# A minibinder against a hydrogenase maturation protease

A phenylalanine on a short strand of the target offered a binder two holds at once: its backbone for hydrogen bonding and its ring for hydrophobic packing. The target was a hydrogenase maturation protease from a Verrucomicrobiota bacterium, and the binder was a 64-residue miniprotein. All structures and outcomes described here came from computation, and none from measurement.

Target sequence: MKISRRPTLIIGYGNPLRGDDAFGWHAAHRLVTLAQGKSVRVLPAHQLTPELAEPISEAELVIFIDASHQGEPGAWQCKDIARNVLLAPDCSFAHYLTPVALLVFARMVYGACPRALLFSFTTESFGCGETLTRSAKAALPEVLQRILAIL

Starting binder sequence: SMKINIIVEYDPETQKLSAPYKYTPPTEDDVKNVESILKIIPASQEIAIRFLKILLERLKEALQ

Predicted structure:
Amino acid sequence: MKISRRPTLIIGYGNPLRGDDAFGWHAAHRLVTLAQGKSVRVLPAHQLTPELAEPISEAELVIFIDASHQGEPGAWQCKDIARNVLLAPDCSFAHYLTPVALLVFARMVYGACPRALLFSFTTESFGCGETLTRSAKAALPEVLQRILAIL
Amino acid sequence: SMKINIIVEYDPETQKLSAPYKYTPPTEDDVKNVESILKIIPASQEIAIRFLKILLERLKEALQ
């Protein structure tokens, strides 16, 4: 029996000039190559934009990859954020879109409710420059391995 | 089609955009609300402007 699935969408985002802020961007660039041959679309981005709501609406599963100050520095987490979208009655943001805000927007304008995971690496500082810290470099293959196992 | 009544609010002091919604059909007042915010939002708020333009198009489509 052959099972046909809508694609998984991977959005790895962050500023490539701000050190560990780029963790998600680097992860997505690695996945462009590593996920070849799988039913997946990989989008590296500098930030989340409202136009991403349309490809989100076409996906069965959306995986976001980013960096955060929340959590234990040097660690990473995987959270199912579909419940946060369900519980969020509005789409709000001040300077940049968050994954939850973007998913709420996709629901508002397209009626879409994909499953959604957020992989976050915890950093102490977003620094300046184009390179990841030693701890972020060490976490990257672990996050990639976990995501590839999902695909 | 969009089945959500949306009340969009923009706070110029915090530069925060909020779009709380309810499970009711959109109305002409929703369109007017988004249009009024687009008139006052600073041009530097590029992400918020793009957000509001997409929302406005979808609201107008839902009312046709």
């Amino acid at each position: 029996m052959k099972i046909s699935r809508r694609p998984t969408l991977i959005i790895g985002y962050g500023n490539p000039l701000r050190g560990d802020d780029a963790f998600g961007w680097h992860a997505a660039h690695r996945l462009v190559t590593l996920a070849q041959g799988k039913s997946v679309r990989v989008l590296p981005a500098h930030q989340l934009t409202p136009e991403l709501a349309e490809p989100i609406s076409e996906a069965e599963l959306v995986i976001f990859i980013d960096a955060s100050h929340q959590g234990e520095p040097g660690a990473w987490q995987c959270k199912d954020i579909a419940r946060n979208v369900l519980l969020a009655p509005d789409c709000s943001f001040a300077h940049y879109l968050t994954p939850v805000a973007l998913l709420v927007f996709a629901r508002m304008v397209y009626g879409a409710c994909p499953r959604a995971l957020l992989f976050s690496f915890t950093t102490e500082s977003f620094g300046c420059g184009e390179t990841l810290t030693r701890s972020a470099k060490a976490a990257l293959p672990e996050v990639l391995q976990r995501i590839l196992a999902i695909l | 089609s969009m089945k959500i009544n949306i009340i969009v609010e923009y706070d110029p002091e915090t530069q925060k955009l909020s779009a709380p919604y309810k499970y009711t059909p959109p109305t002409e007042d929703d369109v007017k609300n988004v249009e009024s915010i687009l008139k006052i939002i600073p041009a530097s708020q590029e992400i918020a402007i793009r957000f509001l333009k997409i929302l406005l198009e979808r609201l107008k489509e839902a009312l046709q």

That phenylalanine was target F93. The binder's second strand ran alongside it, with binder L17, A19 and Y21 forming backbone hydrogen bonds to target F93, C91 and P89, respectively. The binder's second helix covered a hydrophobic surface made of target P50, F93, L97 and F105. At the edges of this surface, binder R50 formed a salt bridge with target E51, and binder R58 reached target V109 and Y110.

Each candidate was made from, and compared with, the best design up to that point, called the parent sequence.

## The second helix and its neighbors

F51L/R58K was predicted to improve binding. In the middle of the binder's second helix, leucine kept the phenylalanine's contacts with target P50, F93 and F105 but no longer reached C91. Farther along, lysine gave up the arginine's hydrogen bond to the backbone of target V109 while still lying against V109 and Y110. Leucine may have fitted more comfortably among the target's rings, although the contacts alone did not explain the gain. Both changes entered the parent sequence.

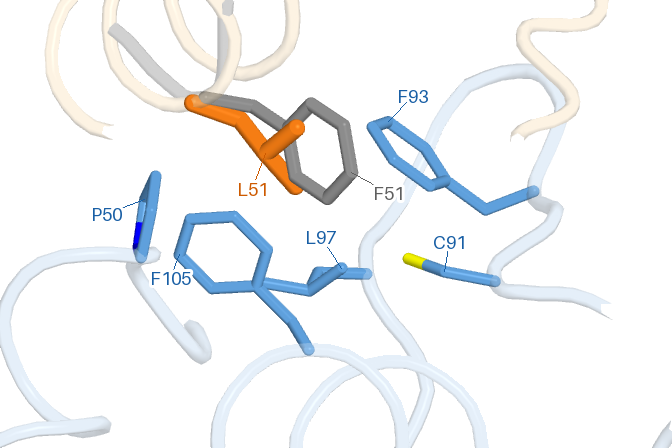
F51L is shown beside target P50, C91, F93, L97 and F105, with the old side chain in gray, the new one in orange and target residues in blue. In every panel, a dashed line is a polar contact in that particular model; only those that persist from model to model count as bonds in the text.

Introducing A43E gave no real shift in predicted binding. Neither alanine nor glutamate at this binder loop position made lasting contact with the target, so the added charge presumably had nothing there to attract or repel. The parent sequence kept its alanine.

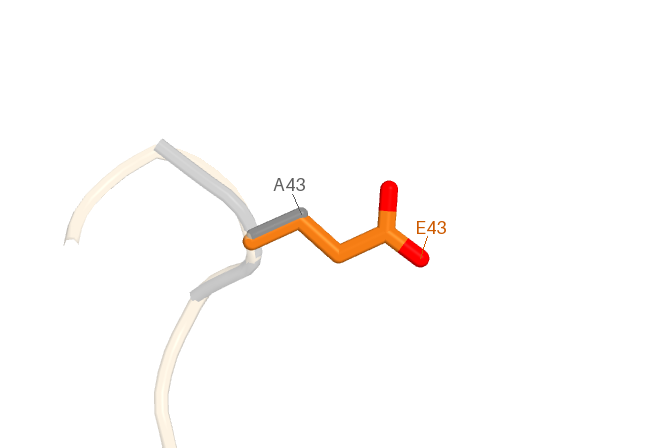
A43E is shown with no target residue near enough to be drawn.

Incorporating Y21V/R50L/L51Y reduced the expected affinity. On the binder's strand, V21 touched target P89 but lacked the tyrosine's backbone hydrogen bond to it and its contact with M108. Binder L50 rested against target P50 and E51 without any charge for a salt bridge, while Y51 met the same partners as the leucine it replaced. Binder K16 also left target A94. The lost polar bonds were a plausible cause, and the candidate was set aside.

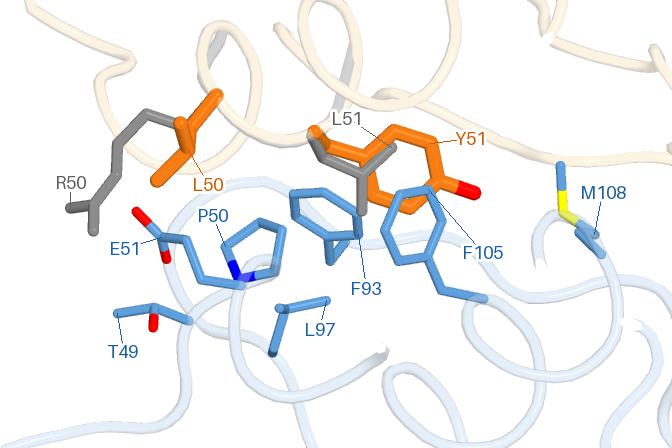
L51Y and R50L are shown with target T49, P50, E51, F93, L97, F105 and M108.

## The hydrophobic center and its rim

I4E/L51A/I54R was predicted to weaken binding greatly, and no reliable bound arrangement emerged. In the parent sequence, binder I4 had touched target M108, L51 had sat among target P50, F93 and F105, and I54 had covered target P50, E51 and F105. Shrinking one of these side chains and charging the other two probably stripped away too much hydrophobic contact. None of the changes was kept.

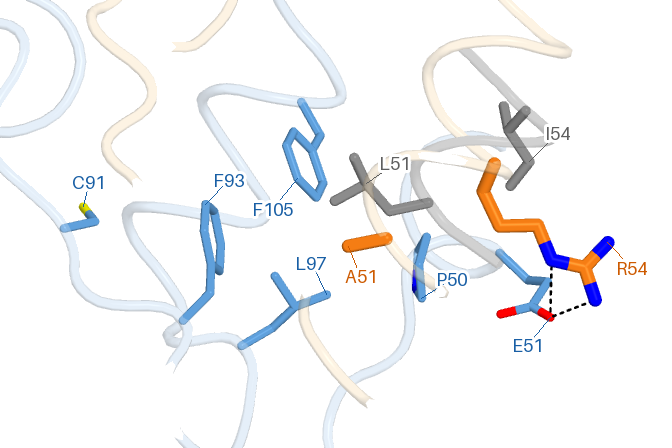
L51A and I54R are shown with target P50, E51, C91, F93, L97 and F105.

Introducing S1Y/K58E brought a steep decline in predicted binding and left the binder's placement uncertain. Binder S1 had made no stable contact with the target, whereas K58 had lain against target V109 and Y110. Those residues sit at the end of a helix, where exposed backbone carbonyls tend to favor a nearby positive charge. The charge reversal was therefore the likelier cause, though it was not tested alone. The parent sequence stood.

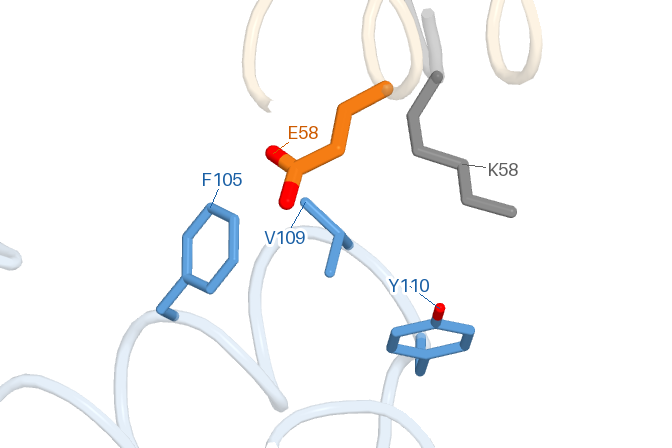
K58E, overlaid on the parent's pose, is shown with target F105, V109 and Y110.

Incorporating I6Q/R50K/I54A sharply reduced the modelled affinity, again without a dependable structure. Binder I6, on the first strand, had touched target M108, and glutamine put a polar group in its place. Lysine preserved the charge with which binder R50 had engaged target E51, though not the same geometry. Alanine removed most of the bulk that binder I54 had laid over target P50 and F105. Any of these could have mattered, and all were discarded.

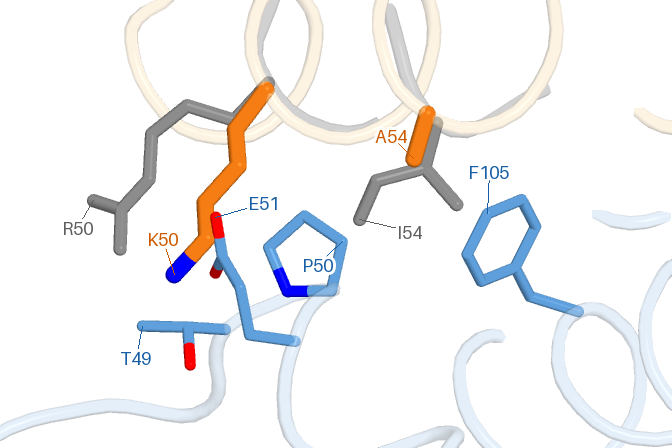
I54A and R50K, overlaid on the parent's pose, are shown with target T49, P50, E51 and F105.

A19V/R50E/K58Q was predicted to weaken binding severely, with no trustworthy model of the complex. Binder A19 had bonded to the backbone of target C91 and touched M108, in a space that valine might have crowded. Glutamate at binder position 50 would have faced the like charge of target E51, and glutamine removed the positive charge beside target V109 and Y110. The parent sequence was retained.

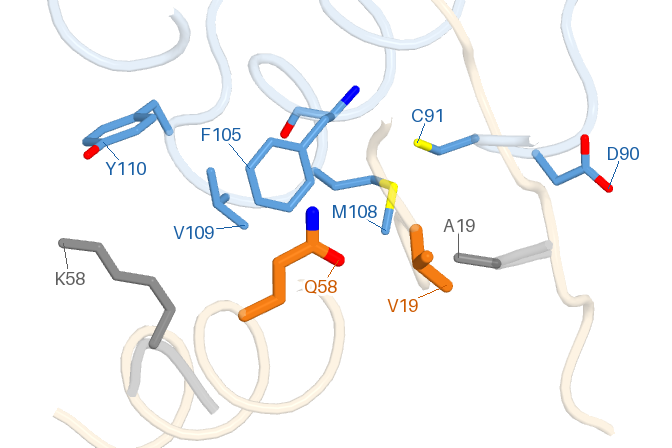
A19V and K58Q, overlaid on the parent's pose, are shown with target D90, C91, F105, M108, V109 and Y110.

## The strand edge and the N-terminal loop

Introducing P20S gave an improvement in predicted binding. Serine touched target D90 just as proline had, and the differences appeared elsewhere. Binder S18 gained a hydrogen bond to target S92, binder Y21 gained one to target R107, and binder R50 packed against target E51. Meanwhile, Y21 lost its backbone bond to target P89, and binder K16 left target A94. Proline restricts the backbone, so its removal may have let the strand settle more favorably along the target. This single change was carried forward.

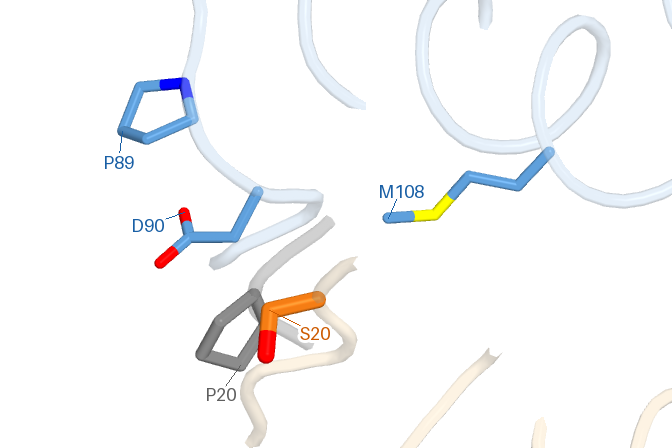
P20S is shown with target P89, D90 and M108.

Incorporating I4F/Q15G/Y23P boosted the expected affinity. In the binder's N-terminal loop, F4 met target V109 as isoleucine had, but with a broader hydrophobic face. Binder position 15 only grazed target F93 and A94 before and after, and position 23 stayed clear of the target. Binder I54 gained contact with target V109, while the new hydrogen bonds of S18 and Y21 disappeared, suggesting that neither was essential. No single change could be credited, and all three joined the parent sequence.

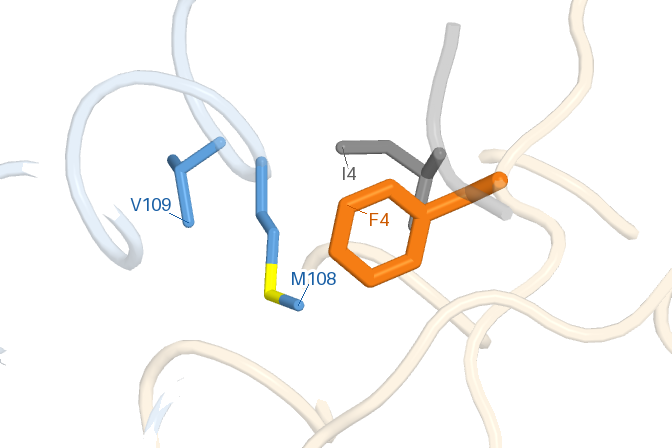
I4F is shown with target M108 and V109.

## Around target F93 and E51

L17H/R50L was predicted to weaken binding greatly, and the complex could not be modelled with confidence. Binder L17 had used both holds on target F93, the backbone and the ring, and histidine was a more polar partner for that ring. Leucine at binder position 50 again removed the charge facing target E51. The candidate, which had disturbed strand and helix together, was dropped.

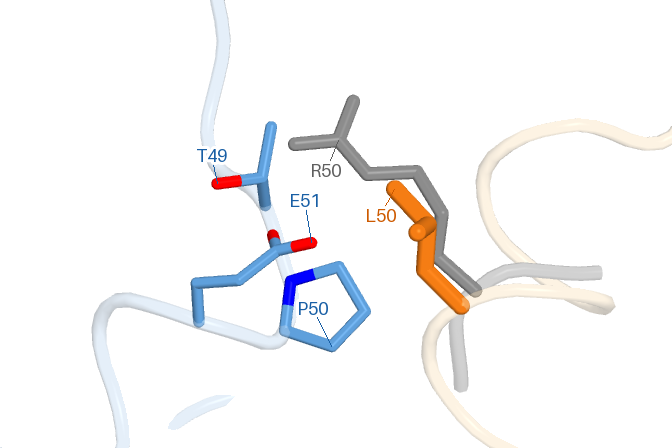
R50L is shown with target T49, P50 and E51.

Introducing F4K/I47V/R50S produced a large decline in predicted binding. Binder K4 lost the phenylalanine's contact with target V109. Binder V47 still touched target P50, F93 and L97 but no longer reached Q47 or T49. Binder S50 made a hydrogen bond to target E51, probably a poor substitute for the salt bridge. Binder I54 also left target V109, and new contacts from binder I6 to V109 and from K58 to Y110 evidently did not compensate. The parent sequence stayed in place.

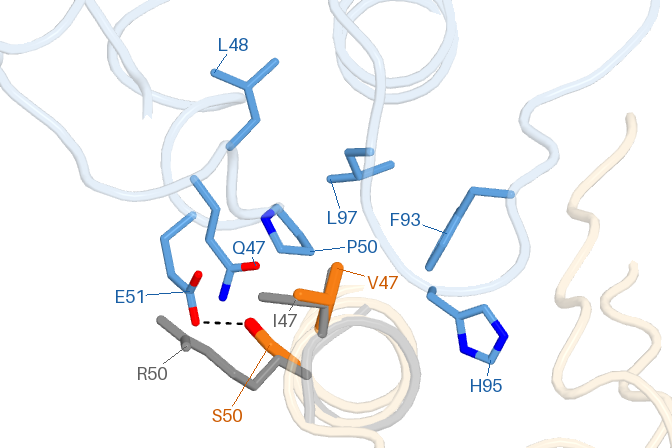
I47V and R50S are shown with target Q47, L48, P50, E51, F93, H95 and L97.

## The patch at target M108

Incorporating I6V/D30N/Q45N raised the modelled affinity. Binder V6 preserved the contact with target M108 using a smaller side chain. Position 30, in the binder's first helix, remained away from the target, and N45 gave up a marginal contact with target A94. Binder F4 moved from target V109 to M108, I54 gained target E51, and K58 gained target Y110, while binder S18 and S20 lost contact with the target strand. These small rearrangements offered no clear explanation. All three changes were adopted.

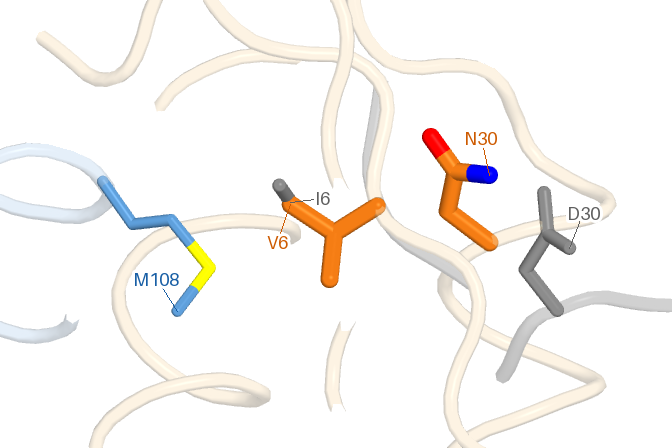
I6V and D30N are shown, with target M108 drawn.

Y21M/L51F/L55G was predicted to weaken binding markedly, and the binder shifted on the target. Binder Y21 had touched target D90, V104 and M108, whereas M21 bonded to the backbone of C91 and met F105, M108 and V109. The strand had apparently slipped by two residues, since binder A19 took over from L17 at target F93. Binder F51 added contacts with target C91 and L97, but binder V6 lost target M108. Binder L55 had only brushed the target, so glycine may have acted by loosening the helix. The changes were not kept.

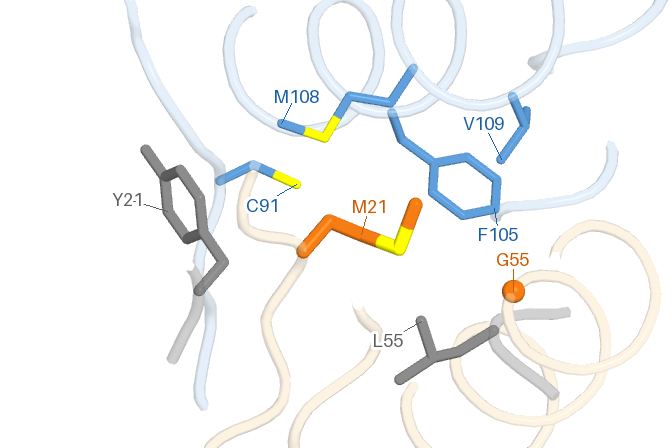
Y21M and L55G are shown with target C91, F105, M108 and V109, with the old binder overlaid on the new pose.

## The helix face from target P50 to Y110

Introducing L51F/I54L/K58R led to a decline in predicted binding. Binder F51 regained target C91, and R58 regained its hydrogen bond to the backbone of target V109 while losing Y110. Binder L54 met target P50, E51 and F105 as isoleucine had, and binder Y21 picked up target P89. The result agreed with the earlier preference for L51 and K58 as a pair, although the change at position 54 might also have contributed. The parent sequence was unchanged.

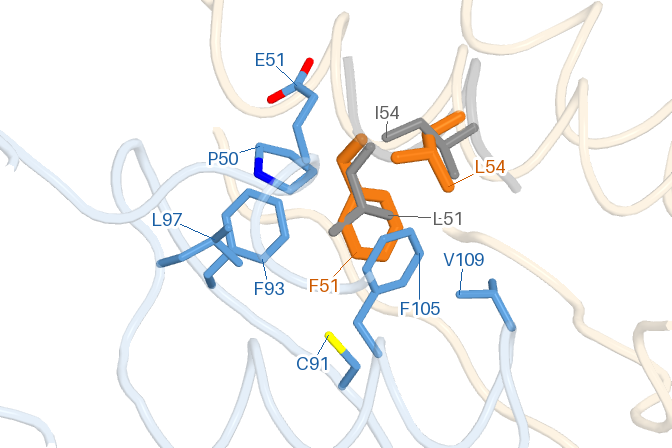
L51F and I54L are shown with target P50, E51, C91, F93, L97, F105 and V109.

Incorporating L17F/L51M/K58E greatly reduced the expected affinity. Binder F17 still touched target F93 but lost the backbone hydrogen bond to it. Binder M51 kept leucine's partners and added target L97, while E58 held target V109 but lost Y110. Binder F4 also came away from target M108. Weaker strand pairing and the reversed charge were both plausible causes, and the candidate was set aside.

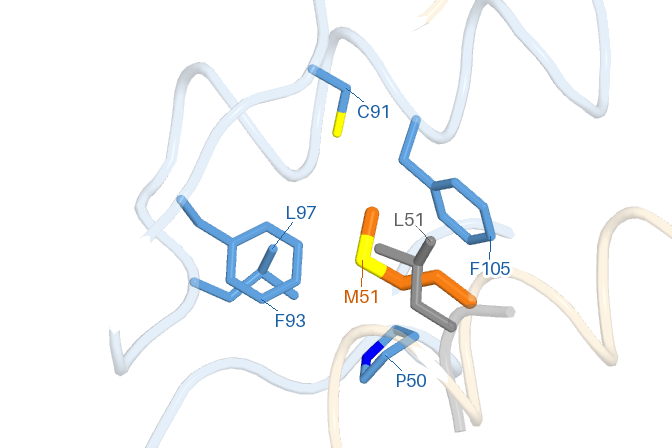
L51M is shown with target P50, C91, F93, L97 and F105.

R50M was predicted to weaken binding. Methionine lay against target T49 and P50 but could not form the salt bridge with E51. Elsewhere, binder F4 gained target V109 and binder K58 lost target Y110. As a lone change, this gave the most direct evidence for arginine at this position, and suggested that hydrophobic contact could not replace its charge. The parent sequence kept R50.

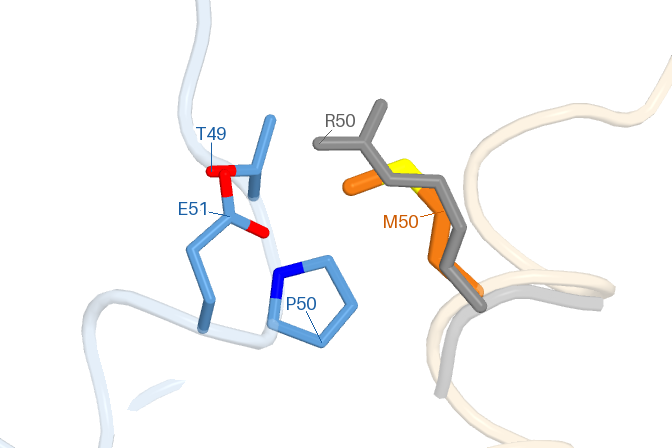
R50M is shown with target T49, P50 and E51.

## The interface as a whole

The best design was the one formed when I6V/D30N/Q45N was added to F51L/R58K, P20S and I4F/Q15G/Y23P. It was predicted to bind far better than the starting binder, and its interface was modelled with confidence.

Final binder sequence: SMKFNVIVEYDPETGKLSASYKPTPPTEDNVKNVESILKIIPASNEIAIRLLKILLEKLKEALQ

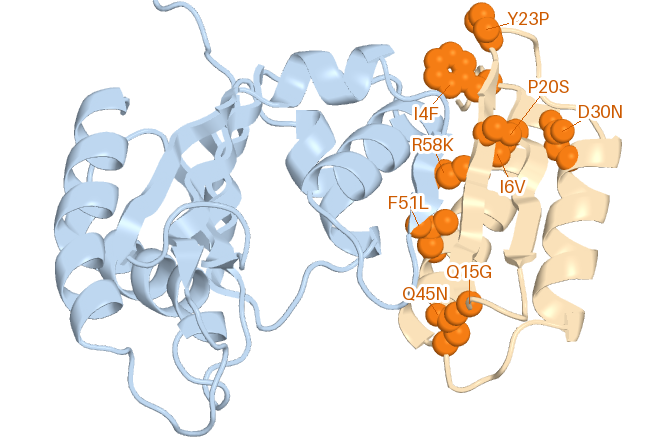
The whole final complex is shown with the target in pale blue, the binder in pale orange and the side chains that differ from the start as orange spheres.

The predictions favored a binder strand that paired with target F93 and C91 through L17 and A19, with serine in preference to proline at position 20. Beside it, they favored nonpolar or aromatic side chains at binder positions 4, 6 and 21, where F4, V6 and Y21 gathered around target M108.

On the helix, they favored compact aliphatic side chains, with binder I47, A48, L51 and I54 together covering target P50, F93, L97 and F105. Positive charges flanked this surface: binder R50 paired with target E51, and binder K58 lay against target V109 and Y110.

Every candidate that replaced binder R50 fared worse, as did those with glutamate or glutamine at position 58, polar residues on the hydrophobic contacts, or alanine at position 51 or 54. Most carried several changes, so these cautions applied more firmly to the combinations than to any one residue. Extra contacts from a larger side chain at binder position 51 never came with better predicted binding.